Engineer: The target is the spermidine/putrescine import ATP-binding protein PotA, from Bacillota.

Target sequence: MTYITEPKNAFVAKFIGESNIVNGIMLEDFVVEFAGGTFKCVDRGFNKMEEVDVVIRPEDLEIAPLEESLLKGTVTSVTFKGVHYEMMVKDGNIDWMVHSTIMKPIGTEIGMNVLPDNIHIMKKVIKK

Starting minibinder: YEFLYNRLRSEFRSGKIDLDDLVMRALRVYEAIKADIQAAAESSEDLQARIQELLFWKKKVSDLVIAILKQIQAQ

A model of the two together, with the target as the first chain:
Amino acid sequence: MTYITEPKNAFVAKFIGESNIVNGIMLEDFVVEFAGGTFKCVDRGFNKMEEVDVVIRPEDLEIAPLEESLLKGTVTSVTFKGVHYEMMVKDGNIDWMVHSTIMKPIGTEIGMNVLPDNIHIMKKVIKK
Amino acid sequence: YEFLYNRLRSEFRSGKIDLDDLVMRALRVYEAIKADIQAAAESSEDLQARIQELLFWKKKVSDLVIAILKQIQAQ
Repeated sequence: MTYITEPKNAFVAKFIGESNIVNGIMLEDFVVEFAGGTFKCVDRGFNKMEEVDVVIRPEDLEIAPLEESLLKGTVTSVTFKGVHYEMMVKDGNIDWMVHSTIMKPIGTEIGMNVLPDNIHIMKKVIKK
Repeated sequence: YEFLYNRLRSEFRSGKIDLDDLVMRALRVYEAIKADIQAAAESSEDLQARIQELLFWKKKVSDLVIAILKQIQAQ
């Protein structure tokens, strides 16, 4: 207990732990590659082909039909959190956390979309 | 929460504040909003309008936290 890191580090670590963080590559300003696809984003100022952390909040993933979706995966868990469901959705080596008022049964393959404004690009020094 | 958010955003835009302190203060507000959402969800009262307002400010504050973190990385 003790020596817990500085309070700001603990709060930041908690916030980051509640976010989806996946590896990405900035192909050019406003264009990022992650999860096997290429996505428009609103960030700039990275080196071309720079490896980055892609940060997406669970509430910003929108459940959608597979045919209308840029991301996909299979629901592996569903937990009711009072005002939303928290679902884990697996796509190969990526586990997506989704917060939604809509739940899908475990085992269901679903689509997910995210607006460019909600795709956050950060340098790789973030962890925890 | 609108007042707290506006104060935090004003201080962020000023560029004259310790960003480590600012992100900590923003995260304290974020956690307070989460606690209020949980309390409202556990209430026997119909607090749907309050929950929607809390979710709105939770989103605004989380976006601000991320903006602050991006600025910290740029230093």

Analyst: All structures and binding effects here are computed estimates, untested by experiment.

Engineer: The first variant changes the binder's third helix, L to R at position 69 and K to S at position 70. L69 grazes target V12, I16 and M122, while K70 forms a salt bridge with target D43 and rests against H120 and M122. Gain, loss, or wash?

Analyst: A large predicted loss, so the starting design remains the baseline. The variant has no reliably modeled placement from which to read contacts. Losing the salt bridge or putting a charge beside hydrophobic residues could be responsible.

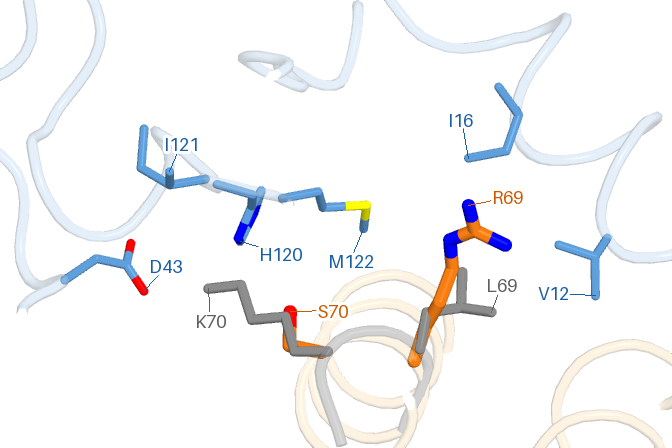
L to R at position 69 and K to S at position 70, with old side chains gray, new ones orange, and target residues, including V12, D43 and M122, blue. Here and below, any dashes link polar atoms that lie close in one sampled model; the text goes by what most predictions agree on, which may be fewer bonds.

Engineer: Take F to Y at position 56 and I to F at position 66, in the same helix. F56 has no consistent partner, and I66 sits against target F15, R57 and H120. Does the pair weaken or strengthen the grip?

Analyst: It strengthens the predicted grip and becomes the baseline. F66 keeps those neighbors and adds target V55, while binder K70 gains a hydrogen bond to target H120. The larger ring probably fills the site better. Y56 makes no lasting contact, but neither substitution is tested alone.

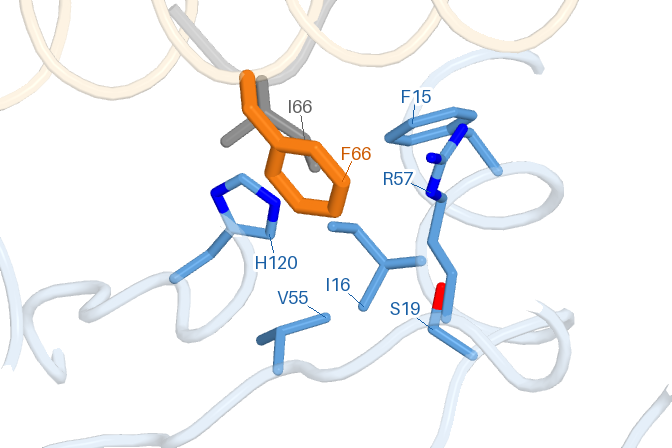
I to F at position 66, with target F15, V55, R57 and H120.

Engineer: Binder K59, also in helix 3, salt-bridges target D60 and hydrogen-bonds to N118, near the target's positive R57. Would you expect K to R at position 59 to loosen the hold?

Analyst: No, the modeled hold tightens, and R59 joins the baseline. It has the same partners, so its contacts don't explain the gain. Elsewhere, binder Y30 gains a hydrogen bond to target E18, and binder K58 loses its salt bridge to target E59.

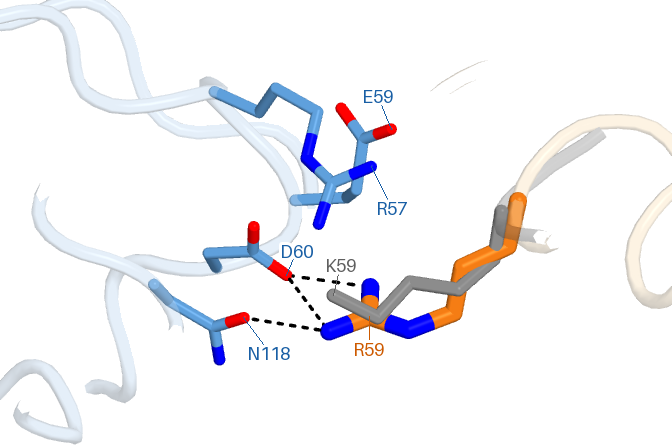
K to R at position 59, with target R57, D60 and N118.

Engineer: Next are K to L at position 34, in helix 2, and S to Y at position 62, in helix 3. K34 pairs with target E18 near K14. S62 touches target F15 and hydrogen-bonds to R57. Does this sacrifice binding strength?

Analyst: Yes, predicted strength falls sharply, and the baseline stays. L34 loses the salt bridge. Y62 hydrogen-bonds to target S19 instead, and binder F66 loses contact with target F15 and R57, suggesting that tyrosine crowds it.

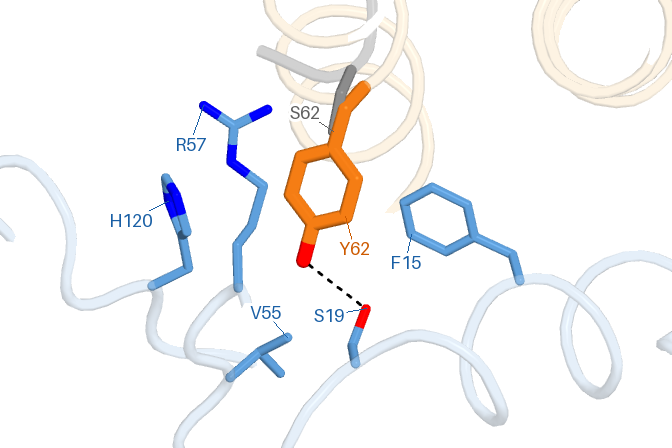
S to Y at position 62, with target F15, S19 and R57.

Engineer: In helix 2, M24 lies against target K8 and F11, while Y30 touches target F15 and hydrogen-bonds to E18. Would M to Q at position 24 with Y to R at position 30 strengthen the grip?

Analyst: No, the predicted grip is far weaker, so neither is kept. Q24 retains only target F11. R30 salt-bridges target E18 and bonds to the backbone of F15, but binder E31 loses its bridge to target K14. The new polar contacts may not repay that loss and the reduced hydrophobic surface.

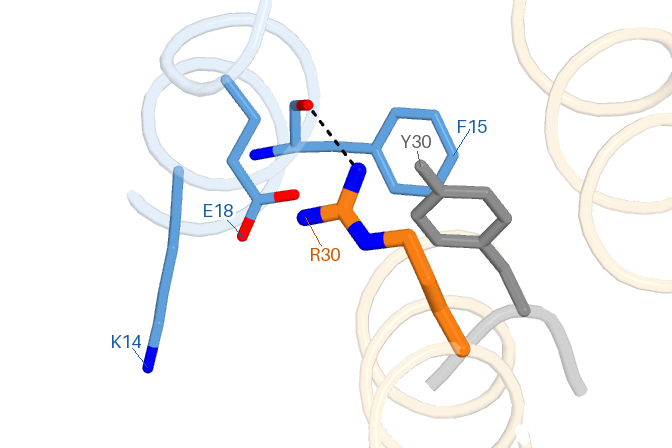
Y to R at position 30, with target K14, F15 and E18.

Engineer: How does S to Y at position 62 with V to F at position 65 change affinity? Both old residues meet target F15 from helix 3, and S62 also bonds to target R57.

Analyst: It probably lowers it greatly, so the baseline stands. Y62 again bonds to target S19, and F65 reaches target F11 as well as F15. The binder shifts, however, and its M24 and L27 come off target F11. There seems to be too little room for both rings.

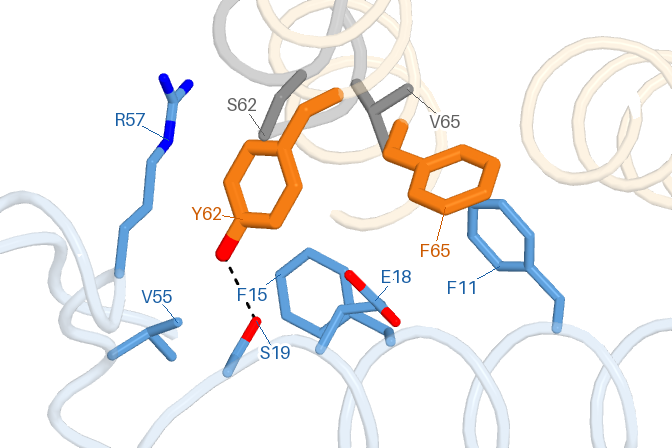
S to Y at position 62 and V to F at position 65, with target F11, F15, S19 and R57.

Engineer: Quick check on I to F at position 37 and Q to L at position 73. I37, in helix 2, touches target V83. Q73, late in helix 3, lies against target M122 and K123 and hydrogen-bonds to the backbone of I121 and K123. Gain, loss, or wash?

Analyst: A large computed loss, and both are dropped. F37 still meets target V83, and L73 keeps M122. Leucine's side chain cannot make the hydrogen bonds, which may unfasten this end of the helix, though F37 could contribute.

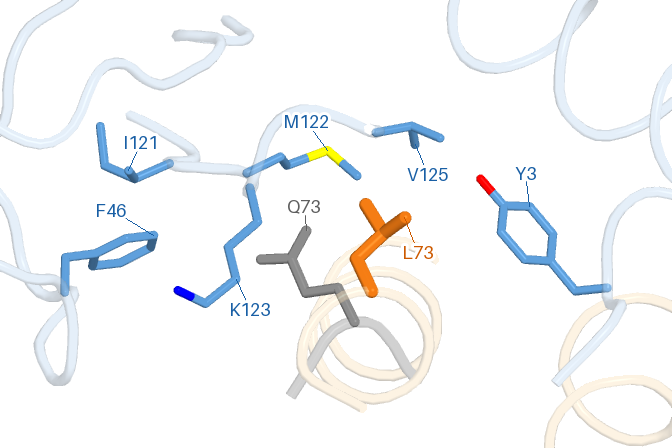
Q to L at position 73, with target I121, M122 and K123.

Engineer: Does Y to V at position 30 with R to K at position 59 weaken or strengthen the grip? Y30 engages target F15 and E18, and R59 bonds to target D60 and N118.

Analyst: It weakens the modeled grip, so the baseline holds. V30 loses both partners, probably being too short. K59 keeps its bonds but undoes an earlier gain, so both substitutions may share the cost.

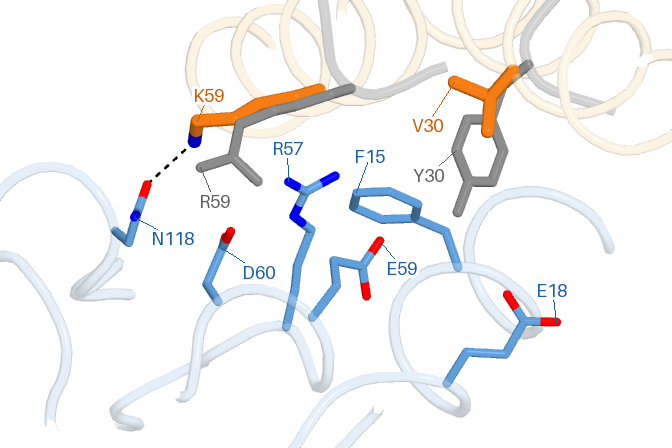
Y to V at position 30 and R to K at position 59, with target F15, E18, D60 and N118.

Engineer: Would you expect K to L at position 34 alone to loosen the hold? That lysine pairs with target E18 but also sits near the like charge of target K14.

Analyst: Yes, it is predicted to loosen, so K34 stays. Leucine only brushes target E18, suggesting the salt bridge outweighs any repulsion. The loss is smaller than when Y62 accompanies it, which implies that the tyrosine does harm of its own.

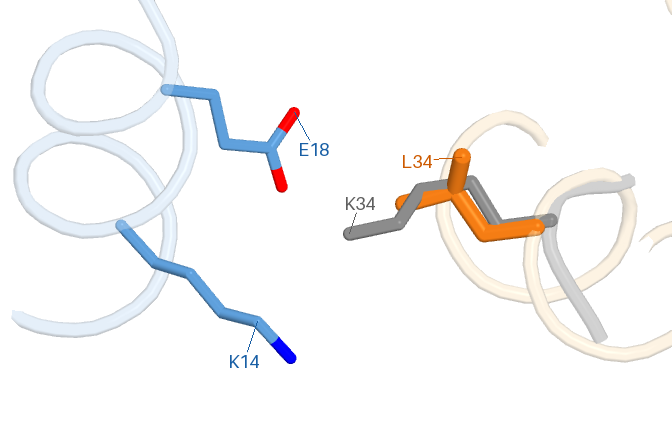
K to L at position 34, with target K14 and E18.

Engineer: Does I to L at position 37, where the binder leans on target V83, sacrifice strength?

Analyst: No, predicted strength is about the same, and the baseline keeps I37. Leucine only skims target V83, so close packing at this spot appears to matter little.

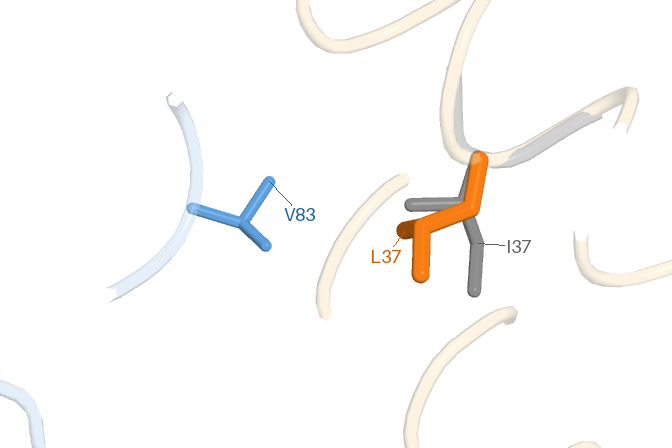
I to L at position 37, with target V83.

Engineer: In helix 3, L69 now contacts target V12 and F15, while I72 has no regular partner. Would L to M at position 69 with I to W at position 72 strengthen the grip?

Analyst: No, the computed grip weakens, and neither carries forward. M69 keeps both neighbors and adds target I16 and M122, while W72 finds no stable contact. The contacts don't explain this loss.

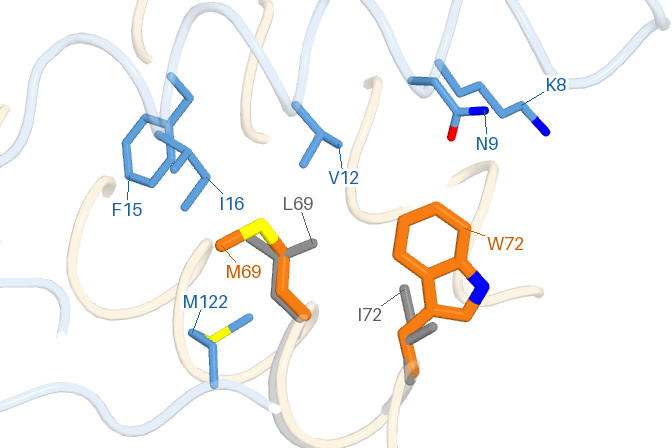
L to M at position 69 and I to W at position 72, with target V12, F15, I16 and M122.

Engineer: How does V to W at position 23 with K to R at position 58 change affinity? V23, in helix 2, touches target K8, and K58, in helix 3, hardly reaches target E59.

Analyst: Predicted affinity drops steeply, leaving the baseline unchanged. W23 spreads over target K8, F11 and V12, and R58 salt-bridges target E59. But binder L27 and L69 both lose target V12, and L69 also loses F15. The bulky tryptophan may displace existing packing.

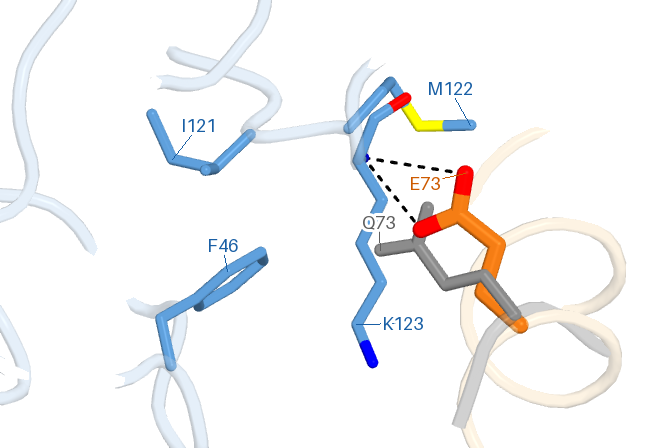
Q to E at position 73, with target I121, M122 and K123.

Engineer: Separately, quick check on Q to E at position 73, where the glutamine bonds to the backbone of target I121 and K123. Gain, loss, or wash?

Analyst: A predicted wash, so Q73 stays. E73 lies against target M122 and K123 and keeps the backbone bond to K123, though not to I121. A similarly shaped polar side chain with one such bond seems sufficient.

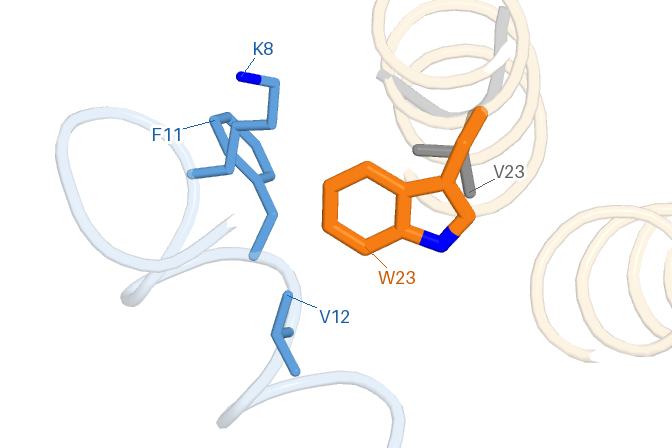
V to W at position 23, with target K8, F11 and V12.

Engineer: Consider Y to F at position 30 and K to R at position 70. Y30 touches target F15 and bonds to E18. K70 nestles against target D43 and H120, with a salt bridge to the first and a hydrogen bond to the second. Weaker or stronger?

Analyst: Weaker in the prediction, so both are set aside. F30 keeps target F15 but lacks the hydroxyl for E18. R70 keeps the salt bridge but loses the close fit and the bond to target H120. Either missing hydrogen bond could matter.

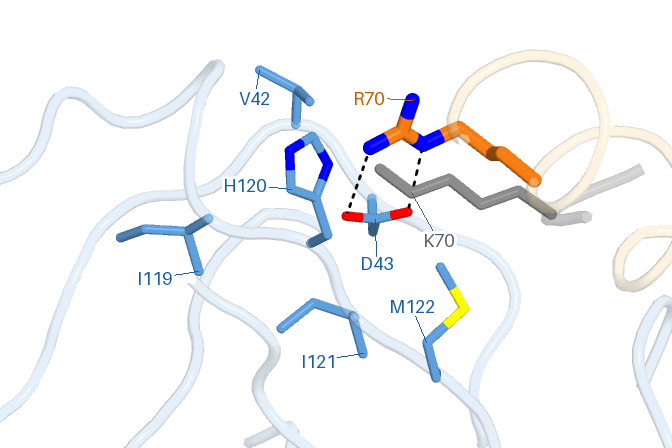
K to R at position 70, with target D43, H120 and M122.

Engineer: Would you expect R to H at position 59 with Q to R at position 71 to loosen the hold? R59 bonds to target D60 and N118 near R57, while Q71, in the same helix, has no persistent contact.

Analyst: No, the predicted hold tightens, making this the baseline. H59 hydrogen-bonds to target R57 and D60 and lies against R57 and E59, and binder K58 regains its bridge to target E59. A mostly neutral histidine plausibly avoids repelling target R57. R71 has no steady partner, though its contribution can't be excluded.

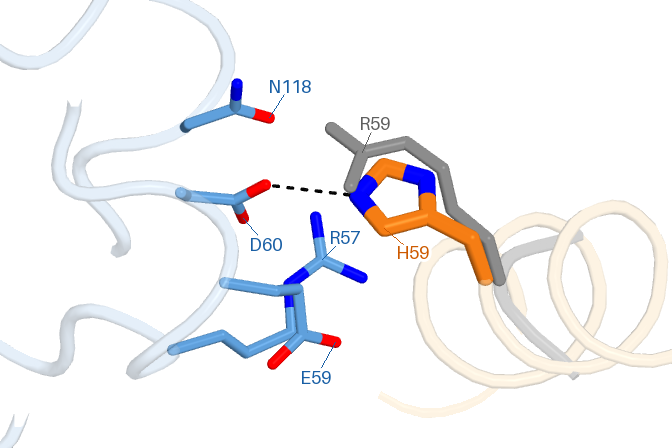
R to H at position 59, with target R57, E59 and D60.

Engineer: Does L to M at position 47 with H to Y at position 59 sacrifice strength? L47 is a loop residue with no lasting target contact, and H59 bonds to target R57 and D60.

Analyst: Yes, a great deal of predicted strength, so the baseline stays. M47 remains unengaged. Y59 keeps a backbone hydrogen bond to target R57 and touches E59, but the side-chain bonds vanish. Tyrosine is probably too long to reproduce histidine's geometry.

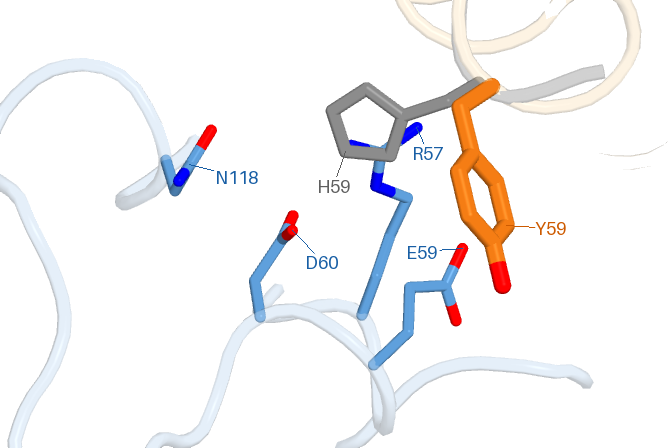
H to Y at position 59, with target R57, E59 and D60.

Engineer: Which design is best overall?

Analyst: The one with F to Y at position 56, K to H at position 59, I to F at position 66 and Q to R at position 71. It is predicted to bind far better than the start.

Its sequence: YEFLYNRLRSEFRSGKIDLDDLVMRALRVYEAIKADIQAAAESSEDLQARIQELLYWKHKVSDLVFAILKRIQAQ

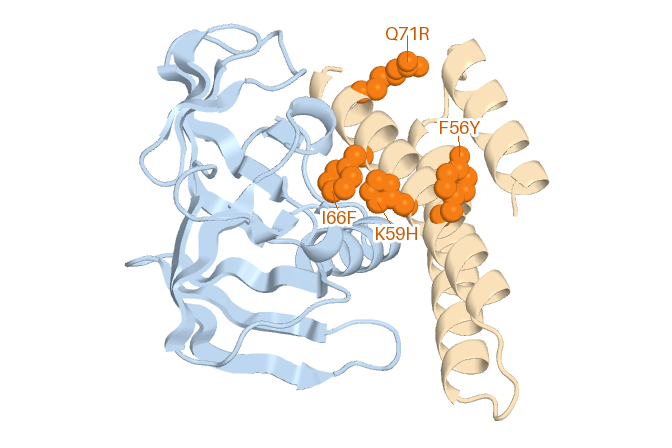
The final complex, with the target pale blue, the binder pale orange and side chains that differ from the start as orange spheres.

Engineer: What does this target want from a binder?

Analyst: The predictions favor hydrophobic cover for target F11, V12, F15 and M122, supplied by binder M24, L27, V65, L69 and an aromatic F66. Around that patch, they favor well-fitted polar groups: binder Y30 and K34 for target E18, H59 for target R57 and D60, a small S62 for target R57, K70 for target D43 and H120, and Q or E at position 73 for the target's backbone. Position 37 accepts either I or L.

They disfavor removing those polar bonds, and variants with large rings at binder positions 23, 62 or 65, or tyrosine at 59, fare badly, though that evidence comes from paired substitutions. Added bulk appears useful only where it leaves the neighboring packing largely intact.